Designing an antibody Fv against a Pontibacillus GK1464-like domain

The surface this antibody covers is mostly helical, mixing hydrophobic and charged side chains, with neighboring strands and a loop completing the site. It belongs to a GK1464-like domain-containing protein from Pontibacillus.

Target sequence: MEYISVETILNDFKESLSVLIKQYNLAEASIYEEEGEGDTYYIGYTVLKGGKTYHIHMPFEKNDEDHLALGKPEWTIQAEEGEYKGYESLDQVFEKINEMNE

Starting Fv: VH: QVQLVQSGAEVRKPGASTKVSCKASGYTSDAYSIHWVRQAPGQGLEWMGIIRPINDKATYAQKLQGRVTMTRDTSTSTVYMELSSLRSEDTAVYYCARSMFFNLPKEYVFDYWGQGTLVTVSS VL: QSVLTQPSSVSGTPGQRVTISCSGSSSNIGSNLVNWYQQLPGTAPKLLIYGDDLRPSGVPDRFSGSKSGTSASLAISGLQSEDEADYYCAAVDDSDDTTVFGGGTKLTVL

Predicted starting complex, target first:
């Protein structure tokens, strides 16, 4: 498991923003990050779809130097209605988000 | 700095197998998918398949199904492509390439490529 | 026959603007983003354009991409002799979740 800085991982996510917006036809997207329990750190996106805000993210493991390694490669959706876990891809994430907007 | 370094050129007889390695360095290599793309002499690029980091799941081009196997050794950051039942038309330069994004499943952007491995199949 | 159709060759003189077309279908270019690769003689391909029109770091802004419907175009302005190379478009094809390439276009700088 290779650890790299939070800033390096965030730059990778920032570079994917334009592609994410185009691929899923989003009006707005930005970076989401959150410290979790223990050594867990969450990185992903905040997106606006159907007038609603969703936080979608995946887990990383933080070490004592605030460097991150990829944790379980699964996406979580935080919505107004609740939290939905276990998505293996952004296609599954946006399928769920689209369902919630219909 | 991101690098993909491939094993050296090979000469094989028809019916044999070849196994080409691709060693990754300079990034979190077990987070990103690796693709294989080949190019016959004087021809265009042909996608062969992808090996994903999640569960080492591989998907192959339909025309190669049953002859190609892609595997990953995470302890050495190395991916392997093995092609069996070789034919003369399998003579090509074989490239490994990294997906630019680990978080976008349908975006196959190849931002770093290995130097290529010439595999010659001759009778 | 390649899934994406490109002209086999194009040519121009230094300083000109040239375009390279790439024609596909609703299952590939019509539904997914287009990438472009430059291959100089004897070398591996290099990413030139991704996400239809985005440039990776180090690619000059005289290279640009665009897409309309099921067709894409790579434009090279201010043509230079070092632009002489083969150029490939690529996109995911939703029918089998693979990537497909154009047949390649040889650019000659006169």
């Amino acid at each position: 498991m290779e650890y790299i800085s939070v800033e390096t991982i965030l730059n990778d996510f920032k570079e994917s923003l334009s592609v994410l917006i185009k691929q899923y036809n989003l009006a707005e997207a930005s970076i989401y990050e959150e410290e979790g329990e223990g050594d867990t750190y969450y990185i992903g996106y905040t997106v606006l779809k159907g007038g609603k805000t969703y936080h979608i993210h995946m887990p990383f493991e933080k070490n004592d130097e605030d460097h991150l390694a990829l944790g379980k490669p699964e996406w979580t959706i935080q919505a107004e209605e609740g939290e939905y876990k276990g998505y293996e891809s952004l296609d599954q994430v946006f399928e769920k988000i689209n369902e919630m907007n219909e | 700095q991101v690098q993909l370094v491939q094993s050296g050129a090979e000469v094989r007889k028809p019916g044999a197998s070849t196994k080409v390695s691709c060693k990754a360095s300079g990034y979190t290599s077990d987070a990103y998918s690796i693709h294989w793309v080949r190019q016959a002499p004087g021809q265009g690029l042909e996608w062969m398949g992808i090996i994903r980091p999640i569960n080492d799941k591989a998907t192959y081009a339909q025309k190669l199904q049953g002859r190609v196997t892609m595997t990953r050794d995470t302890s050495t950051s190395t991916v392997y492509m093995e092609l069996s039942s070789l034919r003369s038309e399998d003579t090509a330069v074989y490239y490994c390439a990294r997906s630019m994004f680990f978080n976008l499943p349908k975006e196959y952007v190849f931002d770093y490529w290995g130097q290529g491995t010439l595999v010659t199949v001759s009778s | 026959q390649s899934v994406l159709t490109q002209p086999s060759s194009v040519s121009g003189t230094p300083g000109q603007r040239v375009t390279i077309s790439c024609s596909g279908s609703s299952s590939n270019i019509g539904s997914n983003l287009v990438n472009w690769y430059q291959q100089l003689p004897g070398t591996a391909p290099k990413l030139l354009i991704y996400g239809d029109d985005l440039r990776p770091s180090g690619v000059p802004d005289r290279f640009s991409g665009s897409k309309s419907g099921t067709s894409a175009s790579l434009a090279i302005s201010g043509l230079q002799s070092e632009d002489e190379a083969d150029y490939y478009c690529a996109a995911v094809d939703d029918s089998d979740d693979t990537t497909v390439f154009g047949g390649g276009t040889k650019l000659t700088v006169l």

Every structure and every effect on binding here comes from a computer prediction, not from an experiment. Binder residues are marked HC (heavy chain) or LC (light chain) and numbered sequentially along each chain, while unmarked residues are the target's. At the start, CDR-H3 makes most of the contacts, and the light chain lies against S18, V19 and K22. Each round is built on the best design so far and compared with it, and only improvements are carried forward.

1. What does LC D53L do in CDR-L2? It is predicted to be deleterious and is dropped. The aspartate forms a salt bridge with K22, whereas leucine finds no lasting partner. LC D52 pairs with the lysine instead, apparently without making up the loss.

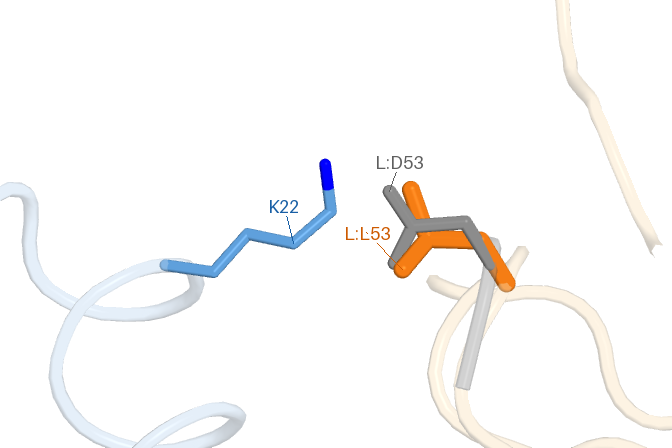
LC D53L beside K22, with the old side chain in gray, the new one in orange and the target in blue. Dashes in these pictures mark polar contacts in a single prediction; the description keeps to bonds found in a majority of the models.

2. How does HC Y27D fare in CDR-H1? It is computed to be favorable and gives the new best design so far. Tyrosine only grazes E2, while the smaller aspartate hydrogen-bonds to T8. HC T28 also settles against T8, HC F102 against I9 and LC L33 against Q23, so the benefit may be spread across the interface.

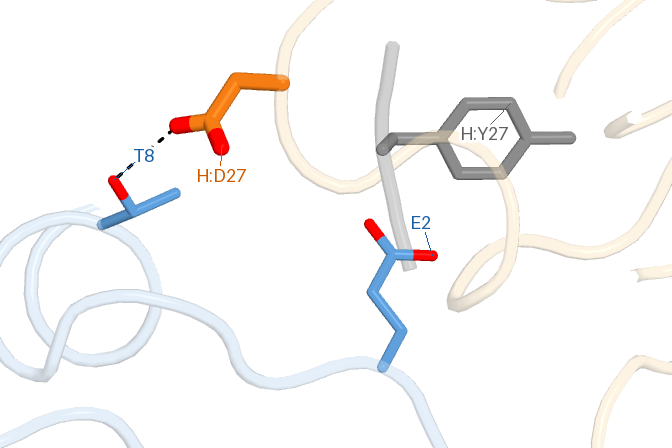
HC Y27D with E2 and T8.

3. What happens when HC D27N, HC F101I and HC P105Y come together? The result is expected to be a weaker binder and is set aside. HC F101 lies across E15, S16 and V19, but isoleucine merely brushes D12. HC N27 loses the hydrogen bond to T8, and HC Y105 meets V19 where proline met S89 and L90. Any of these could contribute.

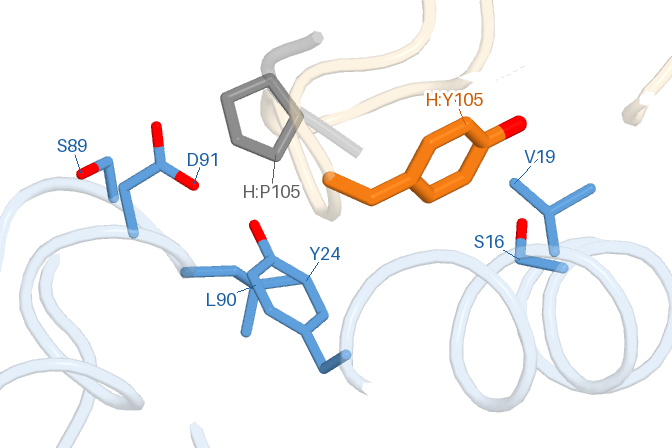
HC P105Y among V19, S89, L90 and their neighbors.

4. What about LC L33M with LC G51K? The pair is predicted to be strongly deleterious. Methionine keeps leucine's contact with V19 but gives up K22 and Q23. The lysine reaches V19 and bonds to the E15 backbone, while distant HC T28 leaves I4 and T8. Fitting a long side chain where glycine had none may shift the whole binder.

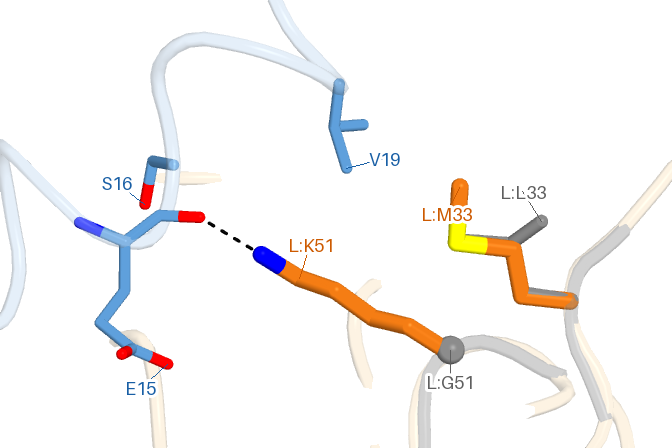
LC L33M and LC G51K near E15, S16 and V19, with the old binder superimposed on the new pose.

5. How do HC F101R and LC G51N work together? They are computed to be highly unfavorable. The replacements remove the ring covering E15, S16 and V19 and add bulk near K22. The binder can no longer be placed reliably, so there are no new contacts to interpret.

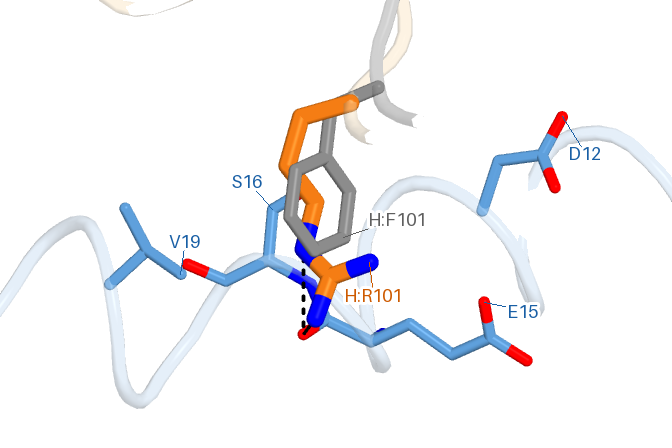
HC F101R with D12, E15, S16 and V19.

6. What does HC F101K do alone? It is expected to give a weaker binder. Lysine holds no consistent contact where phenylalanine covered E15, S16 and V19. This single replacement suggests that a flat, hydrophobic ring suits the helix surface better than a flexible, charged chain.

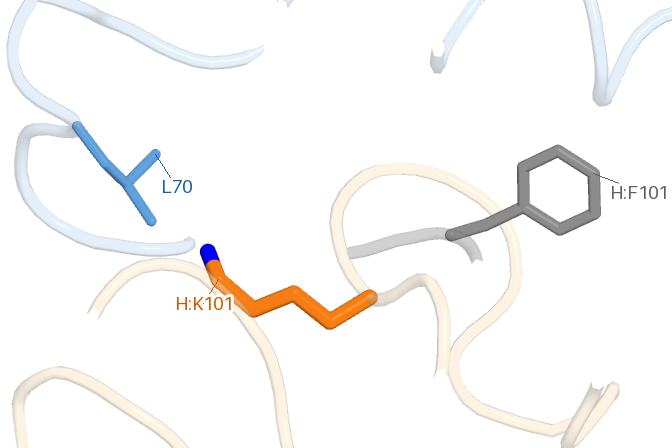
HC F101K and the target's L70, with the old binder superimposed on the new pose.

7. What comes of HC I54L plus HC L104I? The pair is predicted to be neutral and is not kept. In CDR-H2, HC L54 still rests on L70 and P73. In CDR-H3, HC I104 retains S16 and V19 and adds L20. Both sites seem to accept a differently branched hydrophobic side chain of the same size.

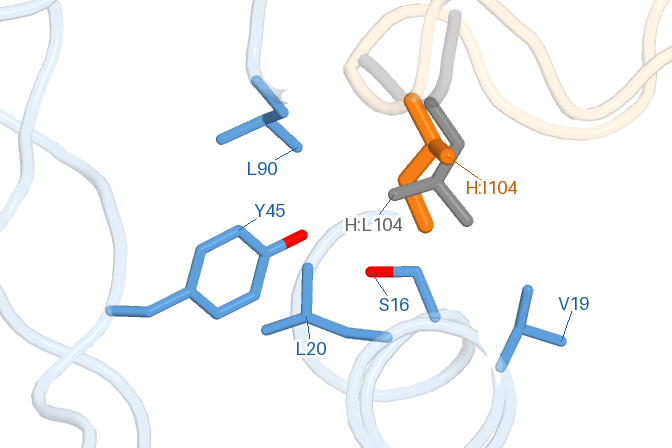
HC L104I near S16, V19 and L20.

8. How does the design respond to LC D53N? The replacement is computed to be neutral, so aspartate stays. The salt bridge to K22 becomes a hydrogen bond, and the LC G51 backbone also bonds to that lysine. Set beside round 1, this suggests that a polar partner for K22 matters more here than a full charge.

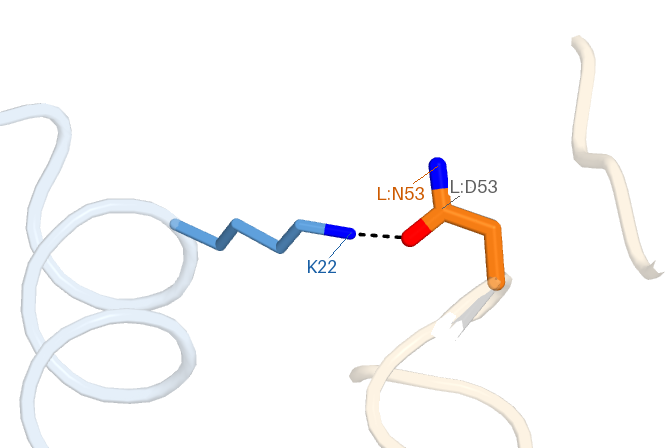
LC D53N next to K22.

9. What follows from HC N103A with LC L33F? This design is expected to be a weaker binder. Alanine still touches F13 and gains a backbone hydrogen bond to D12, but it loses asparagine's bond to Y45. LC F33 covers the same residues as leucine. Elsewhere, HC T28 comes away from I4 and T8. Neither replacement can be singled out as the cause.

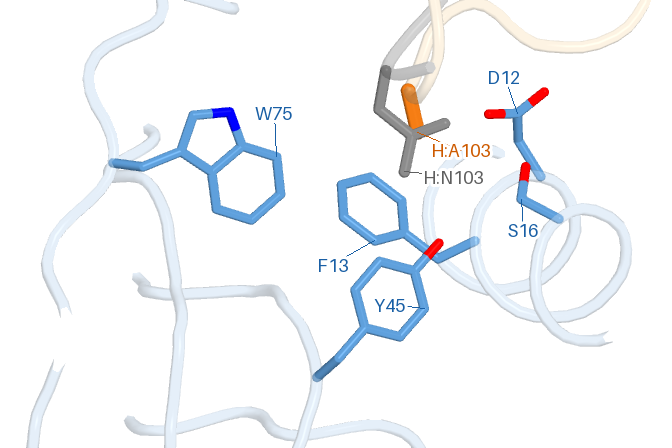
HC N103A with D12, F13 and Y45.

10. What is the effect of LC L54K in CDR-L2? It is predicted to be deleterious. Leucine leans on K22, whereas the new lysine lies against S18. A positive charge is plausibly unwelcome so near K22, even though LC D52 gains a salt bridge to it.

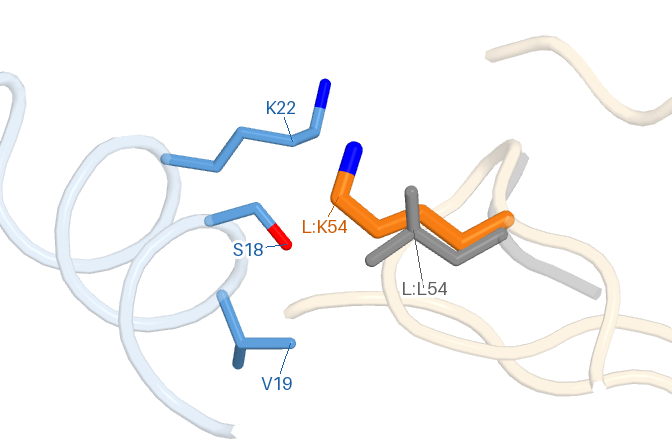
LC L54K beside S18, V19 and K22.

11. Where do HC Y32A, LC S31L and LC L54S lead? Together they are predicted to be neutral, and none is retained. HC A32 loses tyrosine's hydrogen bond to D12, while LC L31 makes a backbone hydrogen bond to Q23 and LC S54 bonds to K22. The gains and losses may cancel.

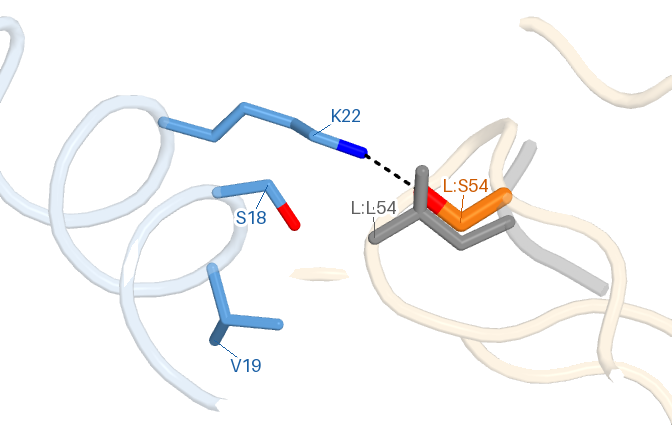
LC L54S beside S18, V19 and K22.

12. How do HC D30N, HC N103H and LC L33Y fare? The set is computed to be strongly unfavorable. HC N30 trades a like-charge approach to E2 for hydrogen bonds, HC H103 nestles among D12, F13, Y45 and W75, and LC Y33 bonds to the backbone of V19 and Q23. These local gains do not explain the outcome. Losses elsewhere may, including those of HC F101 with V19 and HC T28 with T8.

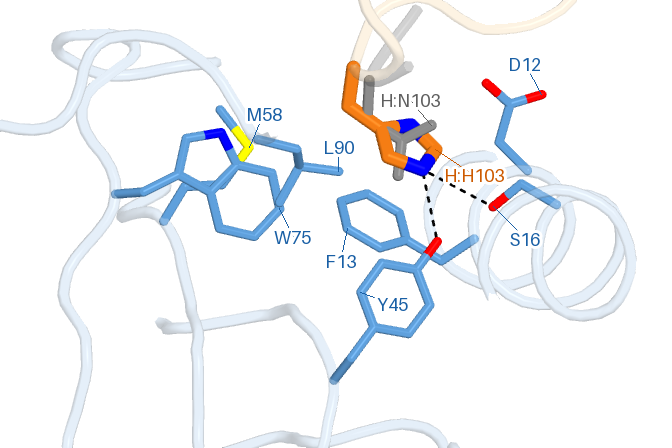
HC N103H among D12, F13, S16, Y45 and W75.

13. What does HC I54M change? It is predicted to be neutral, and isoleucine remains. Methionine keeps L70 and exchanges P73 for G71. As in round 7, this target loop seems to tolerate several hydrophobic shapes.

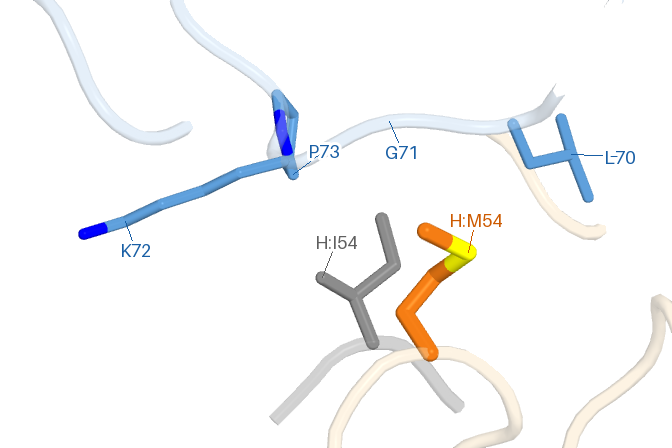
HC I54M along L70, G71, K72 and P73.

14. What happens with HC K106R, HC E107N and LC L54D? The combination is predicted to be beneficial, and all three enter the best design so far. LC D54 replaces leucine's packing with a salt bridge to K22 and a hydrogen bond to S18. HC R106 preserves the salt bridge to D91, and HC N107 only skims V19, which glutamate rested on, and Q23. Backbone hydrogen bonds also form from HC P105 to Q23 and LC G51 to K22. Charge pairing at K22 would fit round 10, but the aspartate is not tested alone.

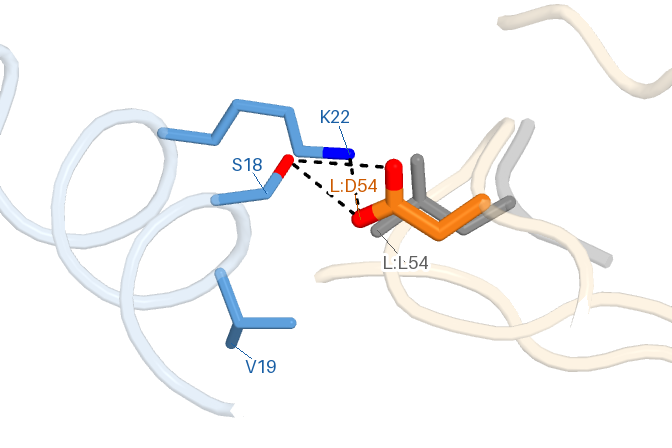
LC L54D beside S18, V19 and K22.

15. What about HC D27N, HC D30Q and HC F101D? They are computed to be unfavorable. HC D27 has no stable contact by this stage, and asparagine picks up E2 and I4, while HC Q30 leaves E2 and grazes L70. HC D101 abandons E15, S16 and V19, and neighboring HC F102 loses I9, D12 and L70. Removing the ring is a likely cause, as in round 6.

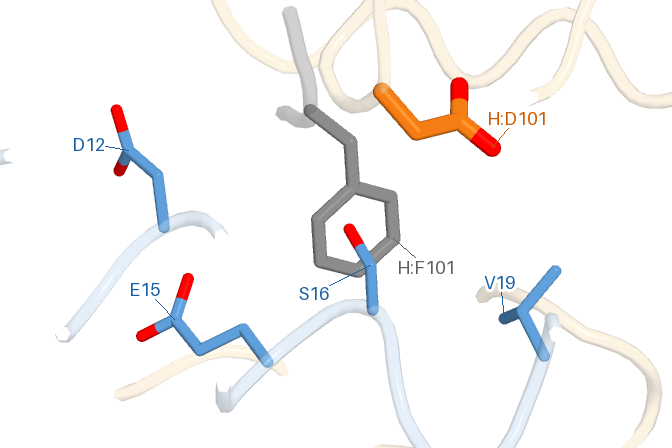
HC F101D with D12, E15, S16 and V19.

16. How does HC F101G combine with LC D54Y? The design is expected to be a much weaker binder. Glycine makes a backbone hydrogen bond to D12 but has no side chain to cover the helix. Tyrosine lies against S18 and K22 without aspartate's hydrogen bond or salt bridge. Both losses probably matter.

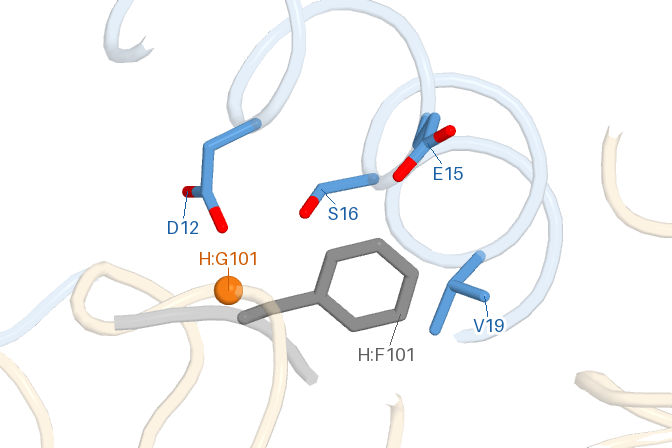
HC F101G with D12, E15, S16 and V19.

17. What does LC G51D do by itself? It is predicted to be severely deleterious. Glycine bonds to K22 through its backbone, and with aspartate no dependable binding arrangement emerges. Since lysine and asparagine here also accompany large setbacks, the likely problem is lack of room or a backbone shape that needs glycine, whatever the charge.

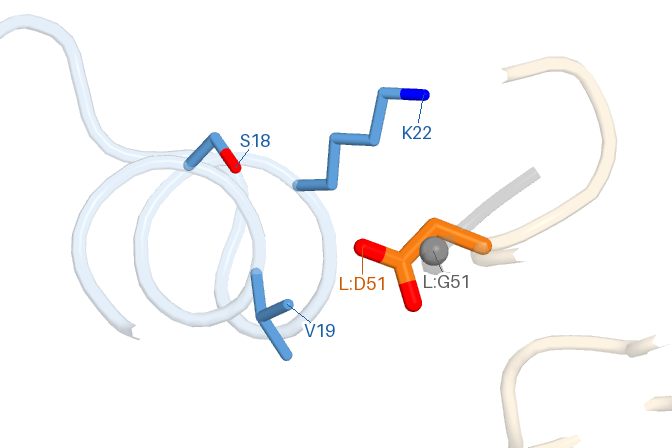
LC G51D near S18, V19 and K22.

18. What results from HC I34L with HC N103Y? This design is expected to be a stronger binder, and both replacements are kept. Where asparagine touches only F13, tyrosine reaches F13, M58, F60, L70 and P73 and hydrogen-bonds to the G71 backbone. A large ring with a polar tip seems well matched to this hydrophobic patch. HC position 34 has no regular target contact before or after, though an indirect contribution cannot be excluded.

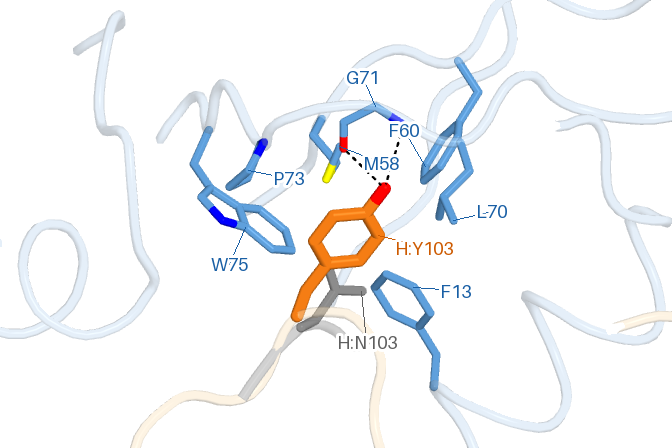
HC N103Y among F13, M58, F60, L70, G71 and P73.

The best design overall comes from round 18 and is predicted to be a far stronger binder than the start, with a confidently modelled interface. It carries HC Y27D, HC I34L, HC N103Y, HC K106R, HC E107N and LC L54D.

Final Fv: VH: QVQLVQSGAEVRKPGASTKVSCKASGDTSDAYSLHWVRQAPGQGLEWMGIIRPINDKATYAQKLQGRVTMTRDTSTSTVYMELSSLRSEDTAVYYCARSMFFYLPRNYVFDYWGQGTLVTVSS VL: QSVLTQPSSVSGTPGQRVTISCSGSSSNIGSNLVNWYQQLPGTAPKLLIYGDDDRPSGVPDRFSGSKSGTSASLAISGLQSEDEADYYCAAVDDSDDTTVFGGGTKLTVL

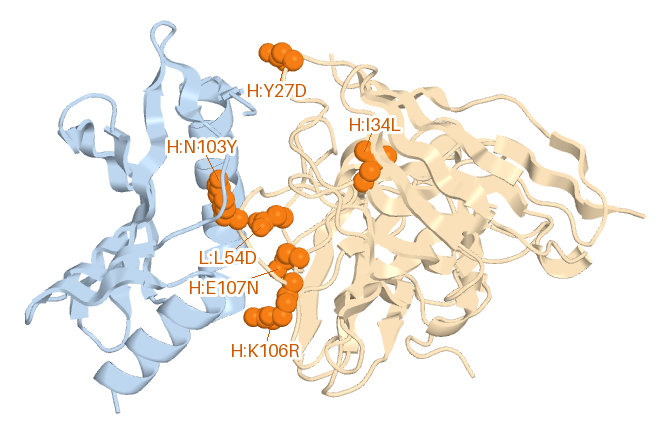
The final complex, with the target in pale blue, the binder in pale orange and the side chains that differ from the start as orange spheres.

The predictions favor an aromatic core in CDR-H3: HC F101 across E15, S16 and V19, HC F102 against I4, T8, I9, D12 and L70, and HC Y103 in the patch around F13, M58 and F60. Aliphatic side chains suit HC positions 54 and 104, with some freedom of shape, and a positive residue at HC position 106 pairs with D91. Aspartate is preferred to tyrosine at HC position 27, although its bond to T8 does not persist.

Around K22, the predictions favor acidic or other small polar side chains at LC positions 53 and 54, with glycine at LC position 51. The changes to avoid are removing the HC F101 ring, giving LC G51 a side chain, replacing LC D53 with leucine and putting lysine at LC position 54. New local contacts are no guarantee of better predicted binding, so each replacement is best judged across the whole interface.